Engineer: Which surface of the Pogseptimavirus tail protein does this 67-residue minibinder cover?
The target sequence is: MSVLDQKTYDIILEEGADFGLRLRLKETELQCTQHPVTGNDENCVEVETPINLTYQEFTGSIADSLEDSATDIGSFTFQKTDAVNGVVDMSLGRAEVTAMLPYAQPTRDKYSPRIRFLGYYDVLVRDTQSDVVTRIMQGKVYFSDGVV
The starting binder is: MITEEQLKKLAKKKLKKIKKEYKDDKDYIINIIYFFGKSNNKGGFLILVYSKKTGELTIYYRKVKKV

Backbone model:
Amino acid sequence: MSVLDQKTYDIILEEGADFGLRLRLKETELQCTQHPVTGNDENCVEVETPINLTYQEFTGSIADSLEDSATDIGSFTFQKTDAVNGVVDMSLGRAEVTAMLPYAQPTRDKYSPRIRFLGYYDVLVRDTQSDVVTRIMQGKVYFSDGVV
Amino acid sequence: MITEEQLKKLAKKKLKKIKKEYKDDKDYIINIIYFFGKSNNKGGFLILVYSKKTGELTIYYRKVKKV
Repeated sequence: MSVLDQKTYDIILEEGADFGLRLRLKETELQCTQHPVTGNDENCVEVETPINLTYQEFTGSIADSLEDSATDIGSFTFQKTDAVNGVVDMSLGRAEVTAMLPYAQPTRDKYSPRIRFLGYYDVLVRDTQSDVVTRIMQGKVYFSDGVV
Repeated sequence: MITEEQLKKLAKKKLKKIKKEYKDDKDYIINIIYFFGKSNNKGGFLILVYSKKTGELTIYYRKVKKV
């Protein structure tokens, strides 16, 4: 395993509100014809194909640190609303969001004092046929205080 | 075998095409994740594009099996 320049997708949860994020997964590939004499790739076109999620199992967890001793704060719910076309909804109900409030801490990551740091999350996808696990999302989770 | 530099070049090509596709969506966010070391795959990338217009996060997945 090697480390590359990776970017995160950070999430802000809002007090008293449901959280929802629709994920659309696509695989990309380059399709070429081959020159009949040389065998070289020609006329390459990039093709995007929805990833069929039928055999893909999603898990997503929030923890207070990246260490093995981290406290589990909660887990996202995943619903494959259109598995054949690569669509899955990632969610937390407002009761789950409210239950996370005690874990939120002040932070300097955001300029607003109403936004606090909650923890770290990732989303893993396991292909149940090959048992290959891929991390498709990761980042920080923040908590925004509700309206006065 | 694919090098880190070659993988970044492939991702940059894809990013250009994505930016053209989203040119009329003034409020989109792009993030990218690279990976190496999967047993049957030598590397790849994920490009995450959030569109405020649709409210969807699109994840573009590219595997590179062999160079």

Analyst: It covers the target's N-terminal loop, the strand from L21 onward, and nearby strand residues including E46, E48, I136 and M137. The binder's third strand pairs with the target's backbone from R22 to T28, while lysines on its helix face the target's E46 and E48. All structures and outcomes here are computed predictions, with nothing measured in an assay.

Engineer: What does R62L do in the binder's third strand?

Analyst: The mutant ranks lower. Arginine only grazes the target's T28, E29 and L30, while leucine packs against T28 and L30. The binder's K63 and K65 gain backbone hydrogen bonds to target L30, but its N31 loses one to target T8. Removing a positive charge near acidic residues may outweigh the extra packing.

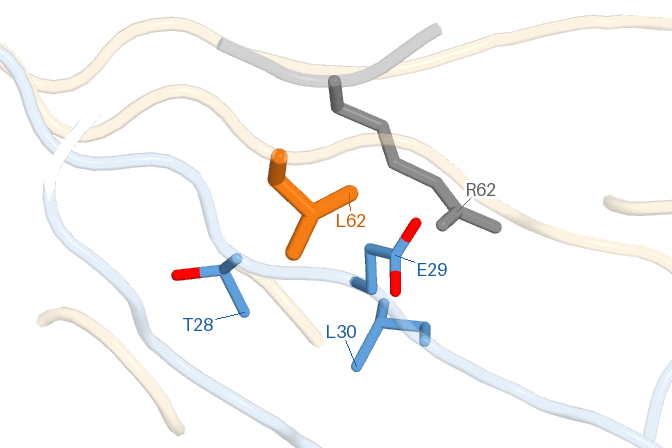
R62L beside target T28, E29 and L30, with the old side chain gray, the new one orange and target residues blue. Here and below, any dashes link polar atoms that lie close in one sampled model; some don't hold up in repeat predictions, and the text doesn't count them.

Engineer: And L46A, in the second strand?

Analyst: The ranking is about the same. Leucine rests on the target's I136, which alanine no longer reaches steadily. The binder's F36 and K38 pick up contacts at the target's N-terminus, so the lost packing may be either minor or compensated. The starting design stays.

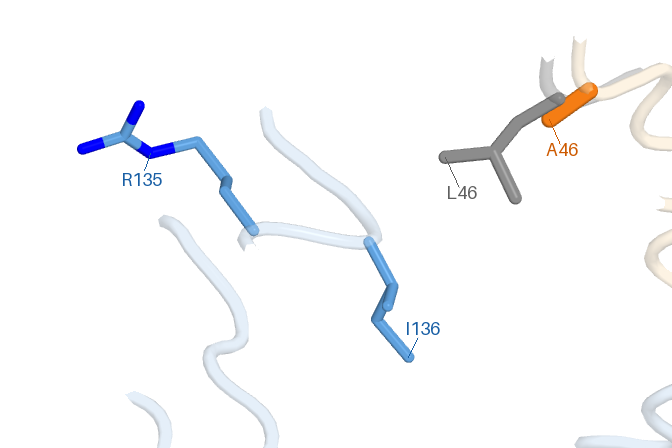
L46A near target R135 and I136.

Engineer: How about E4R, L46V and R62K together?

Analyst: That is a predicted loss. Helix position 4 has no steady target contact either way, valine gives up the target's I136, and lysine packs on its T28. Since alanine is tolerated at 46, suspicion leans toward the other mutations, but none is isolated.

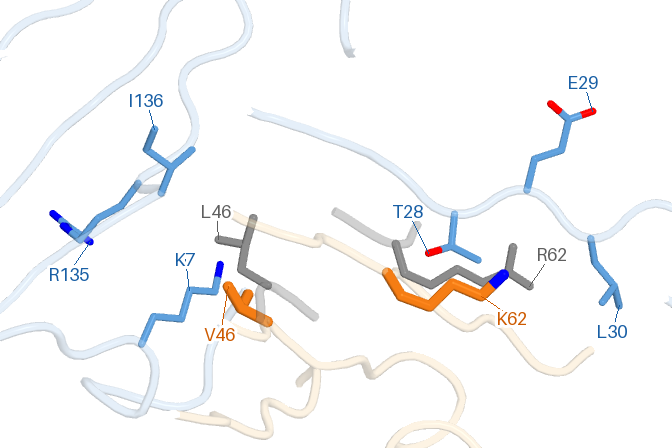
R62K and L46V near target T28, E29, L30 and I136.

Engineer: What happens with K17E on the helix?

Analyst: It is expected to be a stronger binder, and becomes the best design so far. Lysine forms a salt bridge with the target's E46. Glutamate still packs there but puts like charges together, which normally costs energy, so the contacts don't explain the gain.

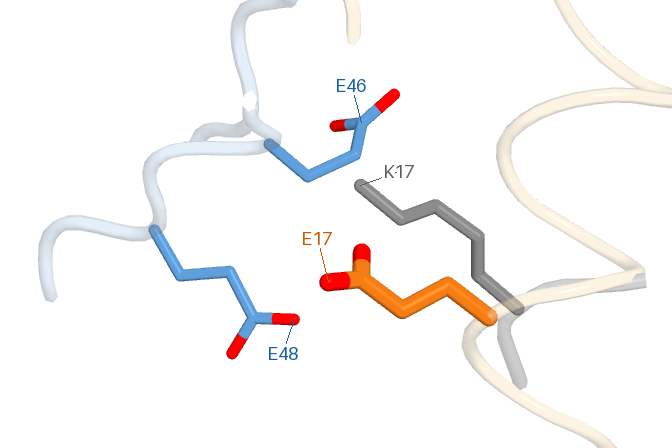
K17E beside target E46 and E48.

Engineer: With E17 in place, what about A11M?

Analyst: This mutant ranks far lower. Neither residue at this helix position touches the target steadily, and the binder's Y60 loses its packing on target K26. An indirect effect of the larger side chain is possible, but the contacts give little reason for so large a drop.

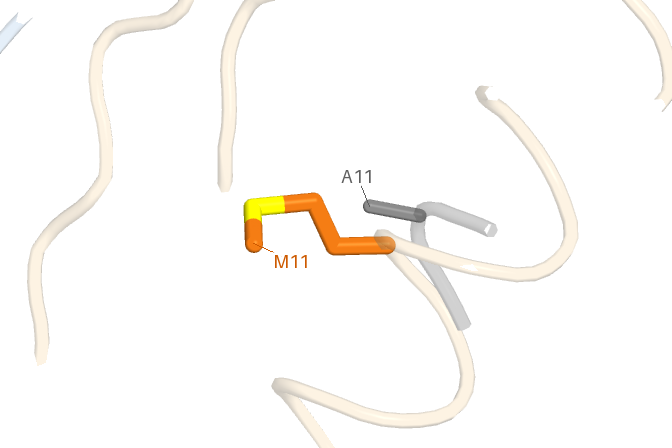
A11M, with no target residue close enough to be drawn.

Engineer: And E4T, K13W and Y34E?

Analyst: The predicted loss is large. Beforehand, the binder's E4 and first-strand Y34 pack on the target's L4, Y34 hydrogen-bonds through the backbone to target Q6, and helix residue K13 brushes target L30. The mutant cannot be placed with confidence, so its contacts are unknown. Trading an aromatic ring for a charge beside leucine could hurt, though any of these mutations may be responsible.

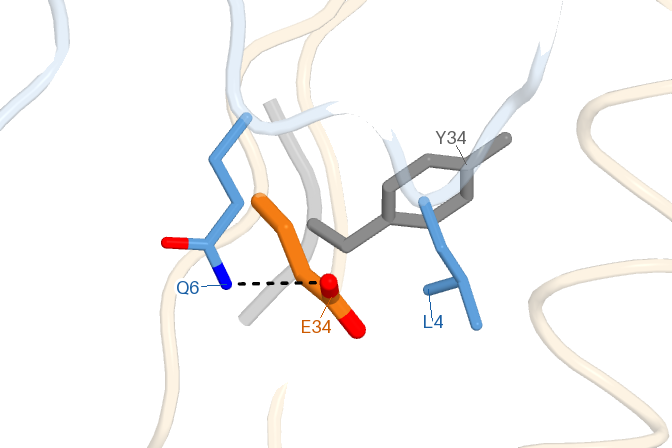
Y34E near target L4 and Q6.

Engineer: What comes of I32E, E56S and L57A?

Analyst: There is no clear change in rank, but the binder sits differently. First-strand position 32 loses its backbone bond to the target's K7. In the third strand, serine gives up the salt bridge to target R24. Alanine loses leucine's packing on target Y9, L21, L23 and M137, retaining only the backbone bond to R22. With a different pose, the tie doesn't show that those contacts are dispensable. The mutations are not kept.

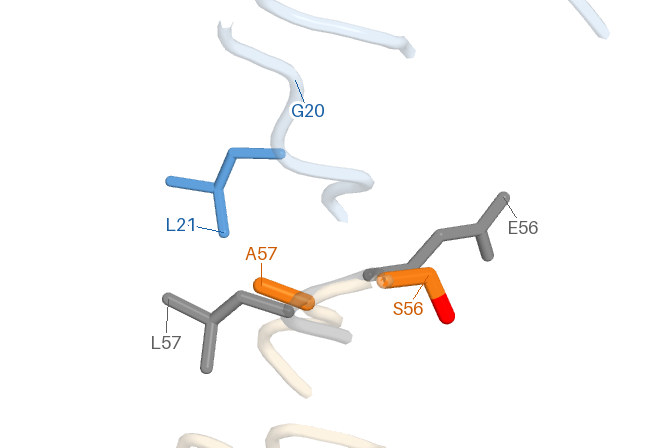
L57A and E56S near target G20 and L21, with the old binder laid onto the new pose.

Engineer: How do L48N, L57M and Y61H fare?

Analyst: They rank higher and all carry forward. In the second strand, L48 only skims the target's Y9, I136 and M137, whereas asparagine hydrogen-bonds to the backbone of I136. Methionine preserves leucine's hydrophobic contacts and strand pairing. Histidine keeps the third strand's backbone bonds to target K26 and T28 but loses tyrosine's packing on I51. The asparagine's bond is a plausible source of the gain, though the credit is shared.

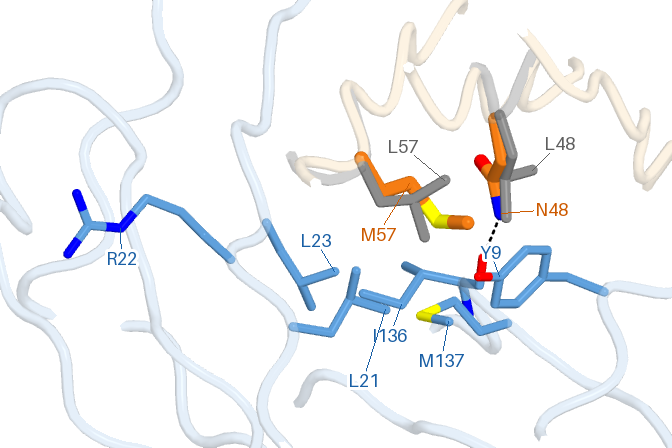
L57M and L48N among target Y9, L21, L23, I136 and M137.

Engineer: What about K12E, N31A and K42R on that design?

Analyst: They bring a predicted gain, making this the best design so far. Positions 12 in the helix and 42 in the second strand make no steady target contact before or after. In the first strand, N31 packs on the target's K7 and T8, and alanine shifts to T8 and Y9. The binder's I32, I33 and I59 gain packing on target Q6, R135 and L23, respectively. A smaller residue may let the strand settle closer, but N31A is not tested alone.

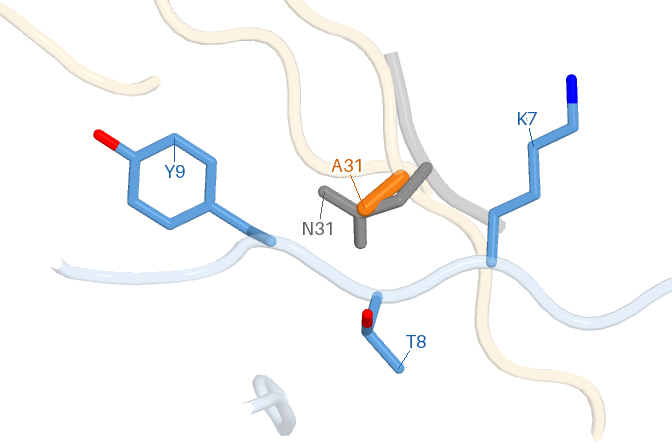
N31A beside target K7, T8 and Y9.

Engineer: What does A11M do now, alongside N40K and K66N?

Analyst: The rank holds about level, and the mutations are not kept. Methionine now reaches the target's L4, while the binder's I32 shifts onto that leucine and its Y34 moves off it to target D5. Loop positions 40 and 66 stay clear of the target. The earlier cost of A11M therefore appears to depend on the surrounding sequence.

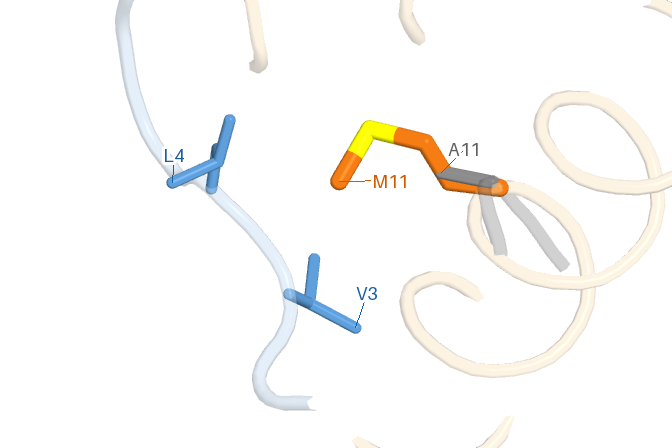
A11M near target V3 and L4.

Engineer: And Y50R, in the second strand?

Analyst: Predicted binding is essentially unchanged. Tyrosine packs on the target's Y9 and L21. Arginine does too, and adds a hydrogen bond to Y9. Its long carbon chain can apparently stand in for the ring, but the extra bond brings no clear benefit, so tyrosine stays.

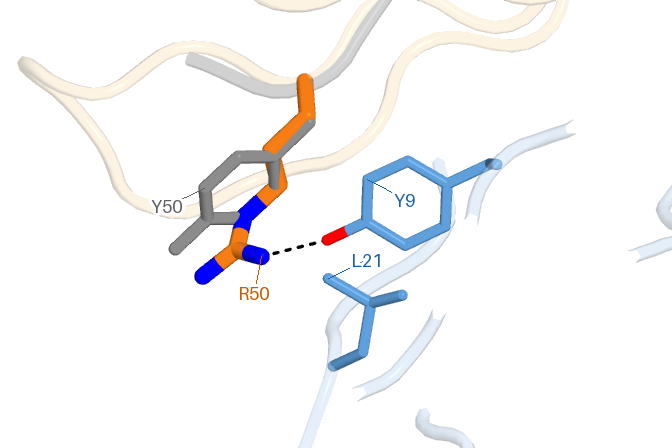
Y50R against target Y9 and L21.

Engineer: What follows from I33M, F36Y and K63E?

Analyst: A much weaker binder is expected. In the first strand, I33 lies against the target's R135 through Q138, whereas methionine makes only glancing contacts. F36 packs on target L4, but tyrosine has no steady contact. Third-strand position 63 loses its light touch on target E27, which glutamate might repel. The binder's A31 and I32 also lose packing, suggesting a loosened first strand without singling out a mutation.

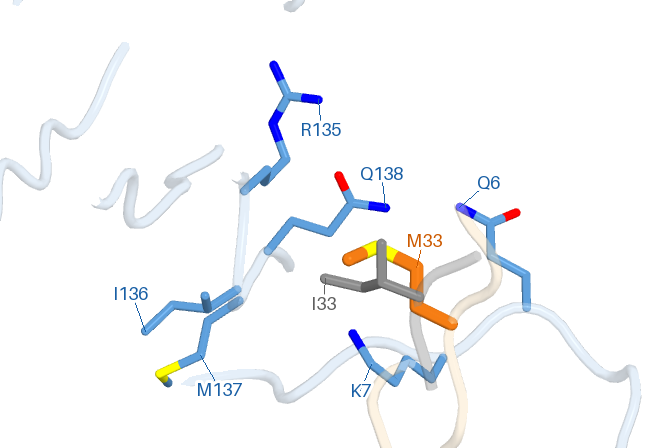
I33M near target K7, R135, I136 and Q138.

Engineer: How does I33L alone compare?

Analyst: It ranks about even with the best design so far, which keeps isoleucine. Leucine preserves the packing on target R135 through Q138. Elsewhere, the binder's Y60 gains contact with target K26 and its I32 loses target Q6. Either branched hydrophobic side chain seems to fit.

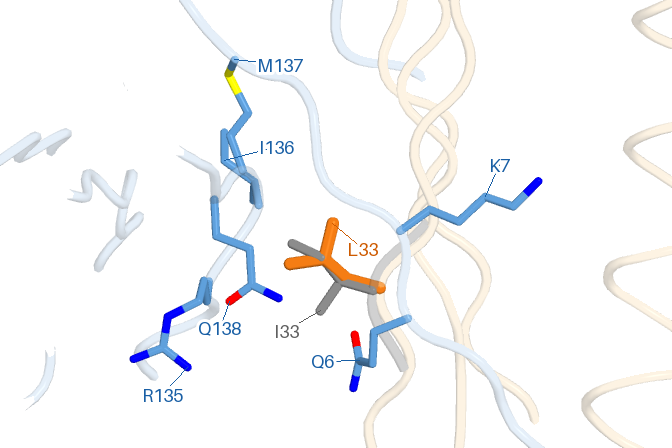
I33L against target R135, I136, M137 and Q138.

Engineer: What about E4N, I59L and R62S?

Analyst: The ranking falls sharply. Asparagine still packs on the target's L4 but loses glutamate's hydrogen bond to S2. Third-strand leucine keeps isoleucine's backbone bonds and its packing on target L23, L25, I136 and M137. In the best design so far, R62 bonds to the target's T28 backbone, packs on T28 and E29, and forms a salt bridge with E46. Serine merely brushes T28. The binder's K14 also loses its salt bridge to target E48. Losing arginine is a likely contributor, consistent with R62L, but it is not isolated here.

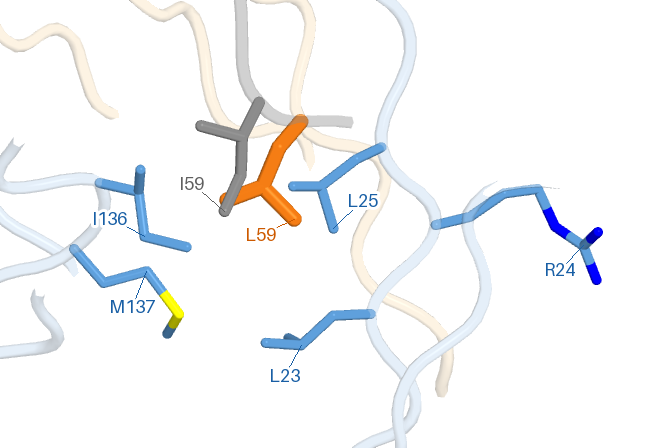
I59L among target L23, L25, I136 and M137.

Engineer: And A31Y, L46I and T58I?

Analyst: Together they give a large predicted loss. Tyrosine adds the target's K7 to alanine's contacts, I46 still packs on target I136, and third-strand I58 touches target R24 as well as K26. However, the binder's I32 loses both its packing on target Q6 and its backbone bond to K7. The bulky ring may push that strand away, though the other mutations could contribute.

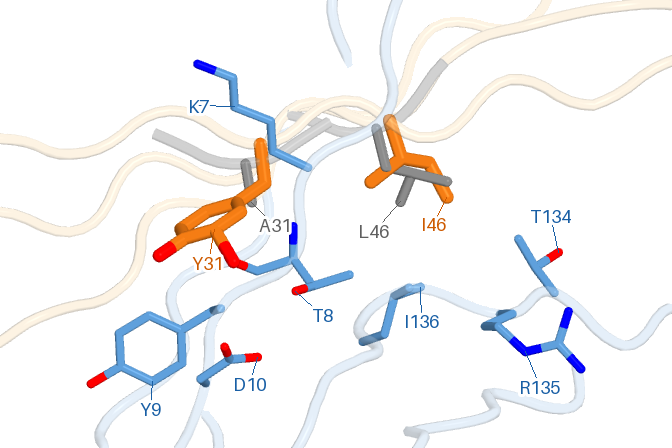
A31Y and L46I near target K7, T8, Y9 and I136.

Engineer: What does A31P do?

Analyst: It is expected to be a weaker binder. Proline touches the target's K7 in place of T8 and Y9, and the binder's I32 and I33 lose packing on target Q6 and R135. Proline restricts the backbone and lacks an amide hydrogen, so it probably fits this strand poorly despite its modest size.

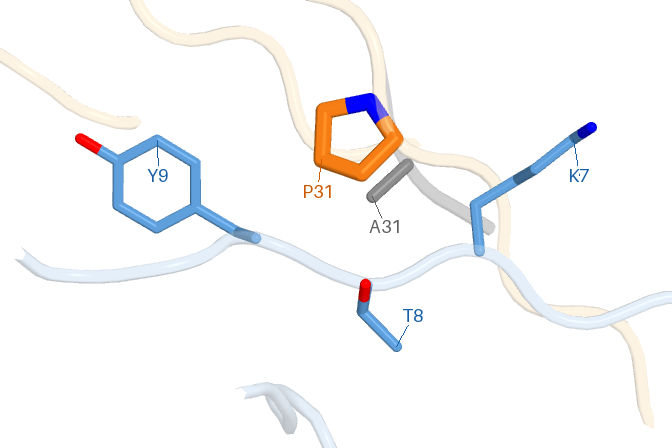
A31P beside target K7, T8 and Y9.

Engineer: Which design comes out best overall?

Analyst: The one carrying K12E, K17E, N31A, K42R, L48N, L57M and Y61H. It ranks far higher than the start, and its interface is predicted with confidence.
Its sequence is: MITEEQLKKLAEKKLKEIKKEYKDDKDYIIAIIYFFGKSNNRGGFLINVYSKKTGEMTIYHRKVKKV

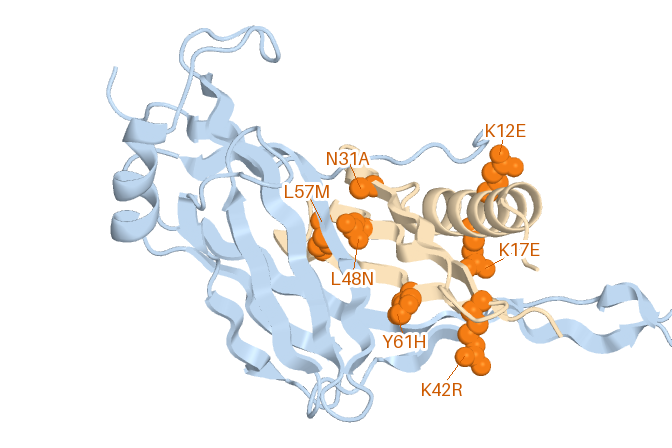
The final complex, with the target pale blue, the binder pale orange and side chains that differ from the start as orange spheres.

Engineer: So what does this target want from a binder?

Analyst: The predictions favor a strand that pairs with the target's R22 to T28 through binder positions 57, 59 and 61. Hydrophobic side chains at 57 and 59 cover the patch around target L23 and M137, with binder E56 pairing with target R24 alongside. They also favor arginine at binder 62, near target E29 and E46, and isoleucine or leucine at 33, against target R135 through Q138. Asparagine at 48 and alanine at 31 belong to improved designs, although neither is tested alone. Binder Y34 and F36 cover target L4, position 50 accepts tyrosine or arginine, and 46 tolerates alanine in the starting design.

The predictions argue against proline at 31 and, less certainly, against bulk there, replacing R62, or stripping the first strand's hydrophobic contacts. Extra contacts and opposite charges guarantee nothing: R62L adds packing and ranks lower, while K17E gives up a salt bridge and ranks higher.